Q: A cysteine sits in a loop just ahead of a helix in the target, a GST N-terminal domain-containing protein from a Clostridia bacterium. How does this 93-residue minibinder meet that site?

Target: MLKLYGTTACPSCRRVLEFARKHNIEVEEKDISTDEQSVKEVLEIGGKRQVPLLVDESANISMYESEEIIDYLKQKYVKEDSLLD

Starting binder: GELSEDTVAAVYAAIDAVEDPAVQEWLRFQFADEESIAYLLDLVREEGDIDALRETLGNLMAFQMAADEDGALSPEQREQLEDFLARLRAILN

Folding the sequences together gives this model.
Amino acid sequence: MLKLYGTTACPSCRRVLEFARKHNIEVEEKDISTDEQSVKEVLEIGGKRQVPLLVDESANISMYESEEIIDYLKQKYVKEDSLLD
Amino acid sequence: GELSEDTVAAVYAAIDAVEDPAVQEWLRFQFADEESIAYLLDLVREEGDIDALRETLGNLMAFQMAADEDGALSPEQREQLEDFLARLRAILN
């Protein structure tokens, strides 16, 4: 459903994962440093040699840039009430 | 865990010591701010297997730097990355 392409060596990827964990957003992690198939998928889906890449299959959307990804997750998957916790 | 000015300066000096300009530039880009430097140092401190961190970081660098599908670092680039991580380990000791 939600896939995040990245790796642990990537600080921007960490920021997205920490946001997702904080808000209980389930994300499948795809590690481009250890999985050649994930490298191919980033290039085919996003078209850039860049991480993080978010893919939301339910919406047929993909996007780069950790701040844009966080804004997207916030708007679509974070309830207003959970931001007040 | 706080970053002192001396620690930050030592990390920048370690980056400056990298001879390959592409590797040096990539490291400057990846670790351009104190938050990124702190994260890198935590990875070095917490990893019992520095060889695994070297491979992960090297694969990320190769992915972002590659002009073609292979995305491989040269033996010289891999060695310089190893030297860089060894310098970071020394900073933490």

A: Every structure and outcome here is a computed prediction, and none is a measurement. On binder helix 4, L60 covers that cysteine, C10, along with T7 and A9. Binder N59 hydrogen-bonds to the target's S33 backbone, and F63 nestles among target I32, V39, V42, R49 and Q50. On helix 3, E35 pairs with target R15, while Y39 lies against target T8, P11 and R14.

Q: What do L60F, Q64V and E69P do?

A: Together they are expected to help, and this mutant becomes the working design. F60 keeps the leucine's contacts and reaches target V51, as F63 now does too. V64 only grazes target R49, and loop residue P69 has no steady contact. The larger ring may fill the space better, but no substitution is isolated.

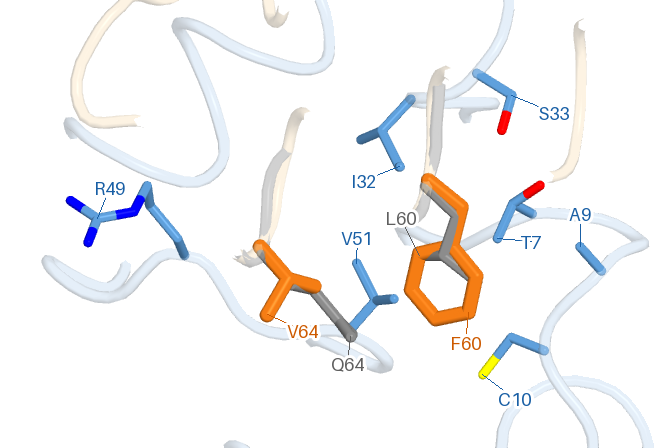
L60F and Q64V near target C10, R49 and V51, with old side chains gray, new ones orange and target residues blue. Throughout, dashed lines are the polar contacts of just the one model drawn; the text counts only contacts that most of the models share.

Q: What about E35S, Y39D and T56S?

A: They are expected to hurt badly. E35 formed a salt bridge with target R15, Y39 hydrogen-bonded to the T8 backbone, and T56 met S33. The mutant cannot be placed reliably, so blaming the lost charge or ring is only an inference.

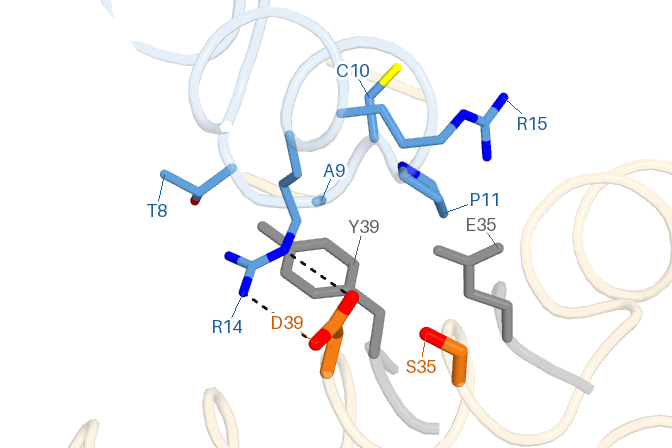
Y39D and E35S near target T8, P11, R14 and R15.

Q: And F31Y with S36D?

A: This pair is expected to help and is carried forward. Both positions still touch target P11. Y31, in a loop, adds a hydrogen bond to the target's A9 backbone, while D36 on helix 3 adds a salt bridge to R15. Either new polar partnership could explain the gain.

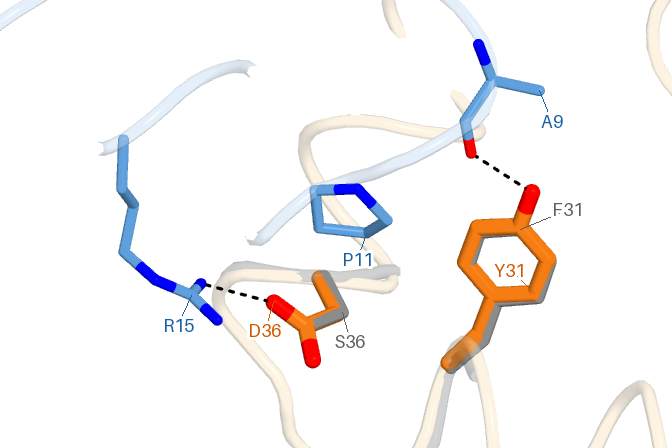
F31Y and S36D beside target A9, P11 and R15.

Q: How do L57M, F63Y and P69I fare?

A: The set is expected to hurt greatly, and it yields no dependable bound structure. L57 and P69 had little or no contact, whereas F63 occupied a largely nonpolar target pocket. That makes the added hydroxyl the main suspect.

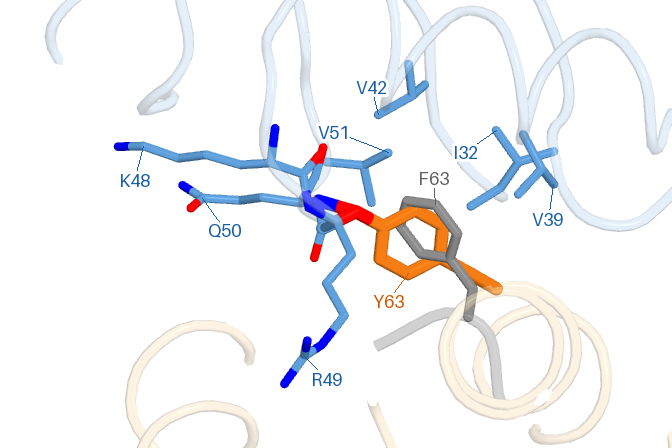
F63Y among target I32, V39, V42 and R49.

Q: What happens with Y39L, N59L and F60I?

A: These are expected to hurt severely. They remove the rings lying against target P11 and C10, plus the amide that bonded to S33. The resulting arrangement is too uncertain to show which loss matters.

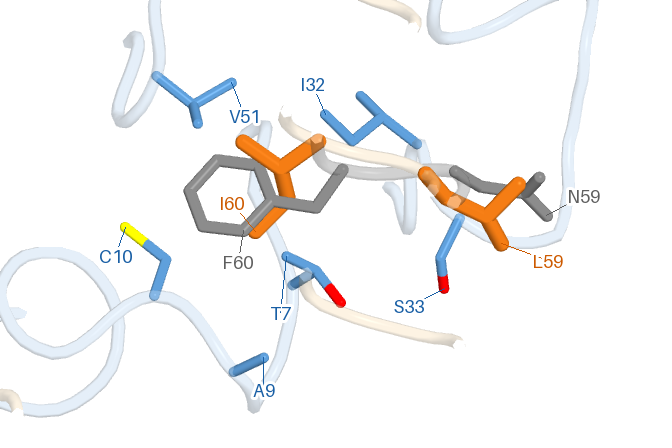
F60I and N59L near target A9, C10 and S33.

Q: And D36E with A66V?

A: Little change is expected, so the working design stays. The longer acid still touches target P11 and pairs with R15, suggesting that either length serves. V66 gains a backbone hydrogen bond to target R49, with no evident net benefit.

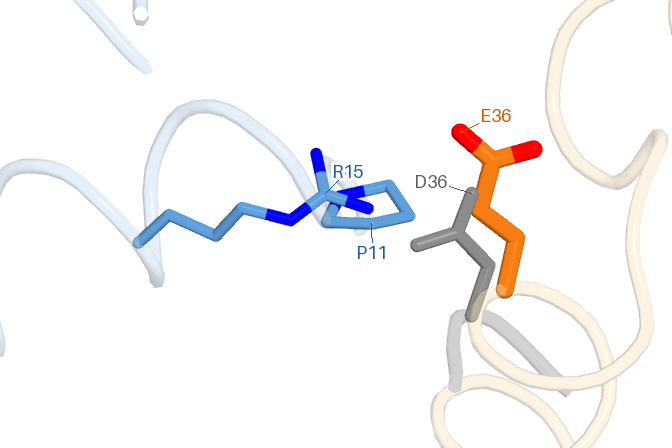
D36E beside target P11 and R15.

Q: What comes of Y39G and T56I?

A: They are expected to be about neutral and are not kept. Glycine gives up nearly all the tyrosine's contacts, while I56 retains the backbone hydrogen bond and packing with target S33. Binder E35 now engages target R15 and binder L43 settles against T8, which may compensate.

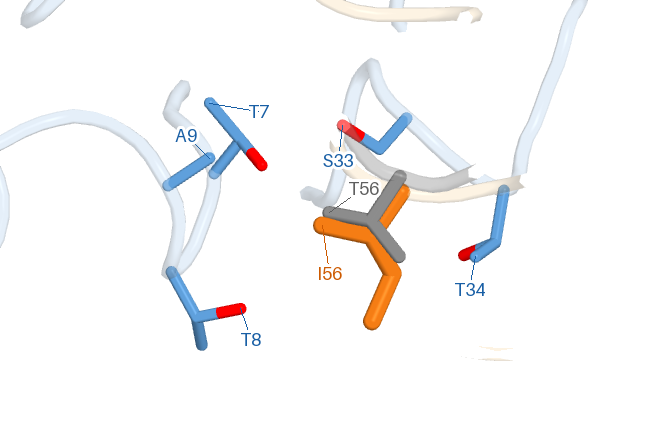
T56I near target T8, A9 and S33.

Q: How about Y31H, D36N and F63L?

A: The combination is expected to hurt sharply, leaving no trustworthy placement. It removes the hydroxyl that reached target A9, the charge facing R15 and the ring in the pocket. Any of these losses could contribute.

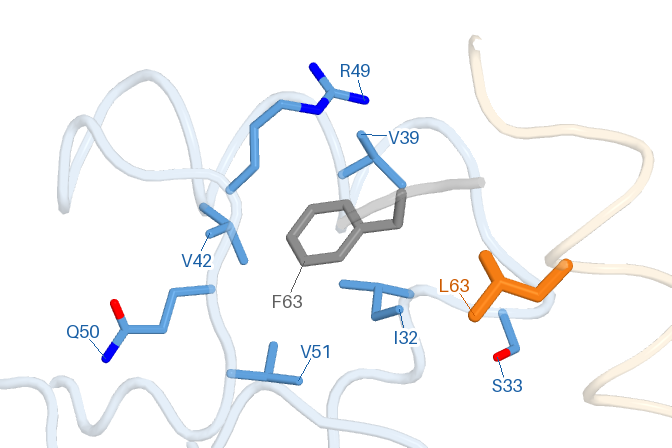
F63L, laid onto the earlier design's pose, among target I32, V39, V42 and R49.

Q: What does L43F do alone?

A: It is expected to help greatly and joins the working design. On helix 3, leucine only brushed target T8 and A9, whereas phenylalanine rests against both, probably filling a gap over that loop. Binder Y39 also trades its contacts with target T8 for packing against R15 and a hydrogen bond to E18. Binder F60 loses touch with V51, so the gain comes with some rearrangement.

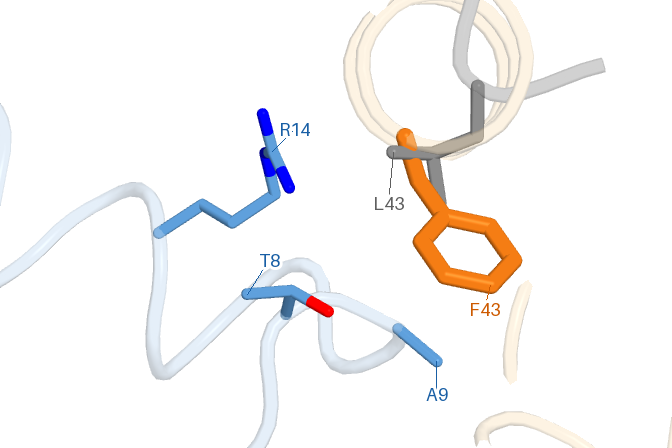
L43F beside target T8, A9 and R14.

Q: And A66S?

A: No real difference is expected, and alanine stays. This loop position goes from leaning on target R49 to skimming it, so that contact seems to count for little.

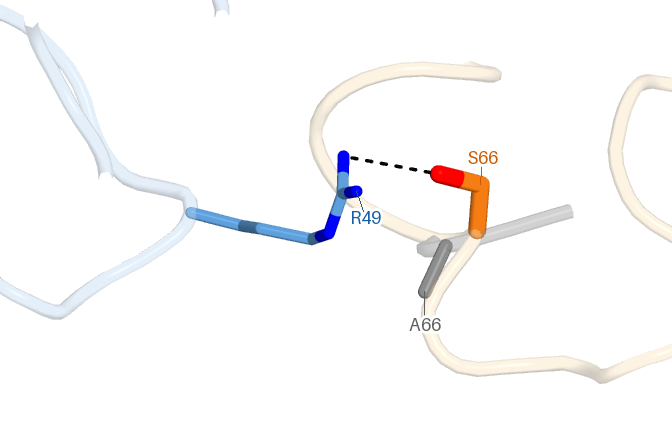
A66S beside target R49.

Q: What if T56I is paired with A67P?

A: Predicted binding holds about level, and neither is adopted. The hydrogen bond from position 56 to target S33 uses the binder's backbone, which presumably lets isoleucine stand in for threonine. P67 makes only a glancing contact with target R49.

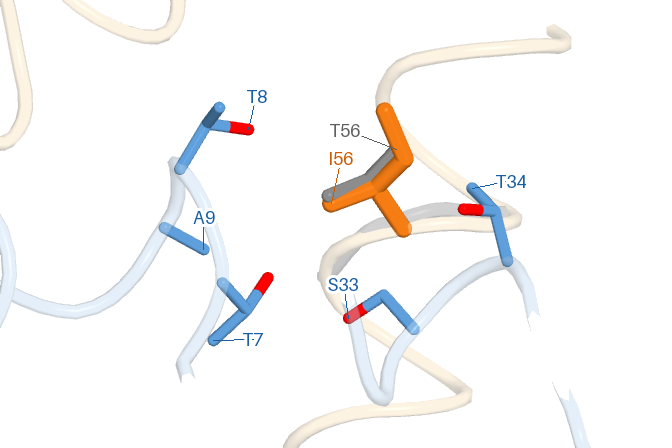
T56I near target S33 and T34.

Q: What about E35T, E46Q and F63Y?

A: They are expected to hurt a great deal. The two helix 3 acids lose their salt bridges to target R15 and R14, although binder D42 picks up R14. Y63 stays in the pocket and hydrogen-bonds to the target's Q50 backbone, but loses V42. Lost charge, poorer fit or both may be responsible.

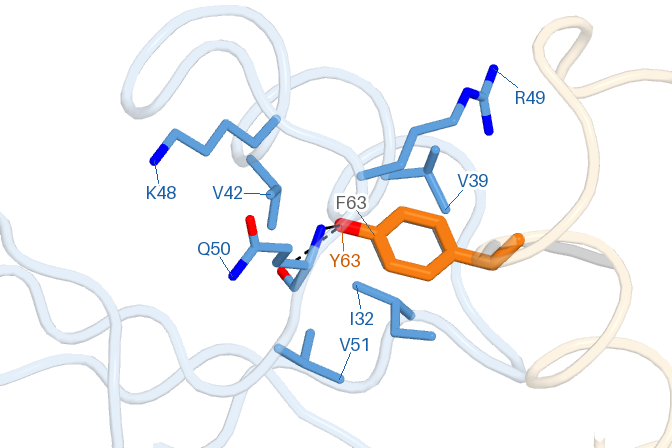
F63Y among target I32, V42, R49 and Q50.

Q: How does N59V fare?

A: This substitution is expected to hurt. Valine still touches target S33 but has no side-chain amide to hydrogen-bond with its backbone. That missing bond is the likely cost.

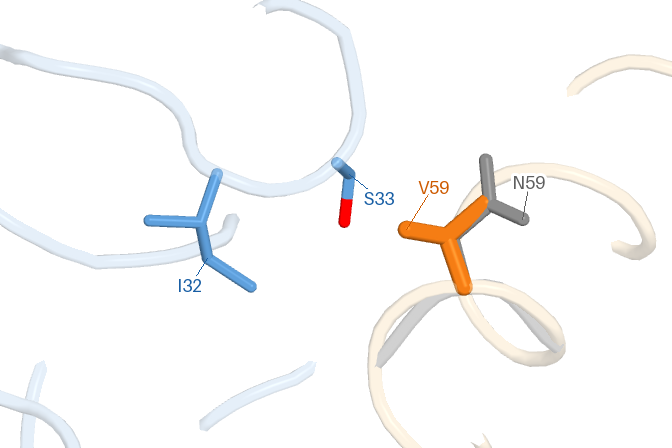
N59V beside target I32 and S33.

Q: And D42I with F63W?

A: The pair is expected to hurt heavily, though the contacts do not explain why. Tryptophan touches the same target residues as phenylalanine, binder position 42 still just grazes target R14, and binder E47 gains a hydrogen bond to T8. The bigger ring might fit awkwardly, or losing an acid near R14 might matter.

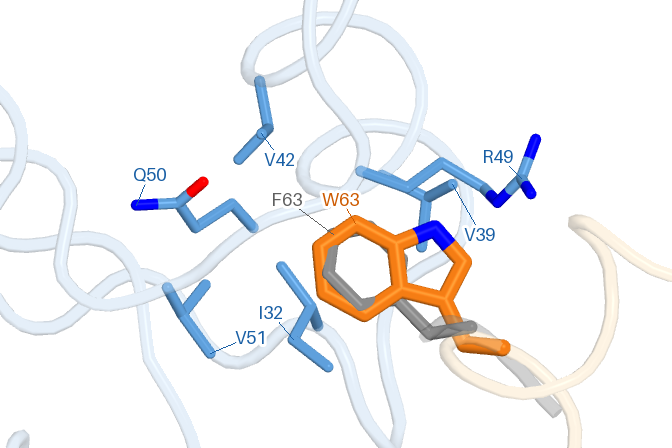
F63W among target I32, V39, V42 and V51.

Q: What do Y39G, A52R and A67P do?

A: They are expected neither to help nor to hurt, so the working design stands. Glycine loses the hydrogen bond to target E18 and most contact with that helix. R52 has no steady partner, P67 makes a backbone hydrogen bond to target R49, and binder E35 adds packing against R15. The tyrosine again looks dispensable, unless those gains mask its loss.

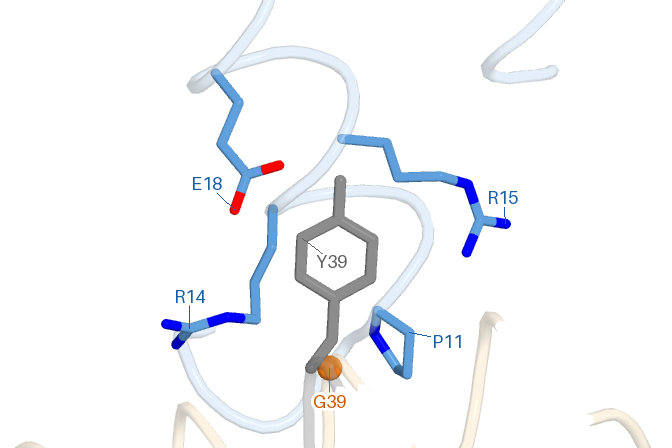
Y39G near target P11, R14, R15 and E18.

Q: How about Y39H, F63Y and A66V?

A: This mutant is expected to hurt badly, and its position on the target is unresolved. The old residues touched the target's R14 helix, the pocket and R49, respectively. Since Y39G and A66V each appear in neutral mutants, suspicion falls on F63Y, though histidine could carry its own cost.

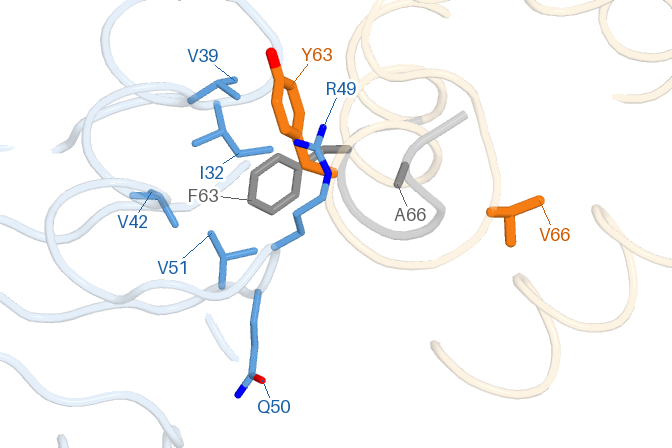
F63Y and A66V, laid onto the earlier design's pose, near target I32, V42 and R49.

Q: And G71A with E82R?

A: They are expected to leave binding much the same and are not retained. Neither the loop position nor the helix 5 position steadily contacts the target, before or after.

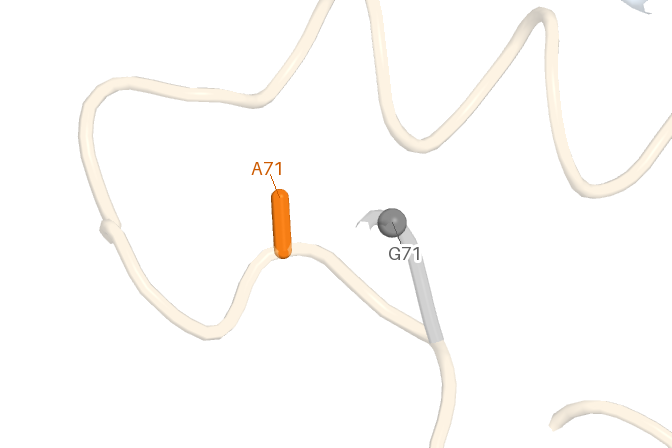
G71A, with the old binder laid onto the new pose and no target residue close enough to draw.

Q: Which design comes out best overall?

A: The one carrying F31Y, S36D, L43F, L60F, Q64V and E69P, which is predicted to bind far better than the start.

Final binder: GELSEDTVAAVYAAIDAVEDPAVQEWLRFQYADEEDIAYLLDFVREEGDIDALRETLGNFMAFVMAADPDGALSPEQREQLEDFLARLRAILN

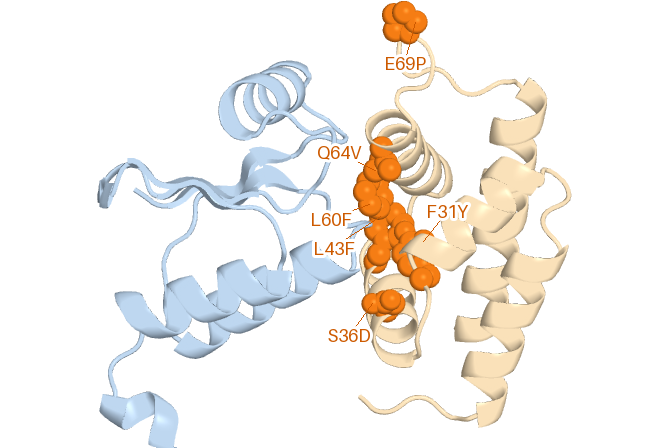
The final complex, with the target pale blue, the binder pale orange and side chains that differ from the start as orange spheres.

Q: So what does this target want from a binder?

A: The predictions favor phenylalanine at binder positions 43 and 60, covering the target loop from T7 to C10, and at 63, in the pocket around target I32, V39 and V42. The evidence is cleanest for F43. Every mutant with tyrosine, leucine or tryptophan at 63 is expected to hurt greatly, although each carries other substitutions.

Around those rings, the predictions favor side chains that hydrogen-bond to the target backbone, N59 to S33 and Y31 to A9, and acids at 35, 36 and 46 facing target R15 and R14. Of these, only N59 is examined alone. Binder positions 39, 56, 66 and 67 appear more forgiving, at least of certain substitutions. The changes to avoid are replacing F63, making position 59 nonpolar and stripping the acids that face the arginines.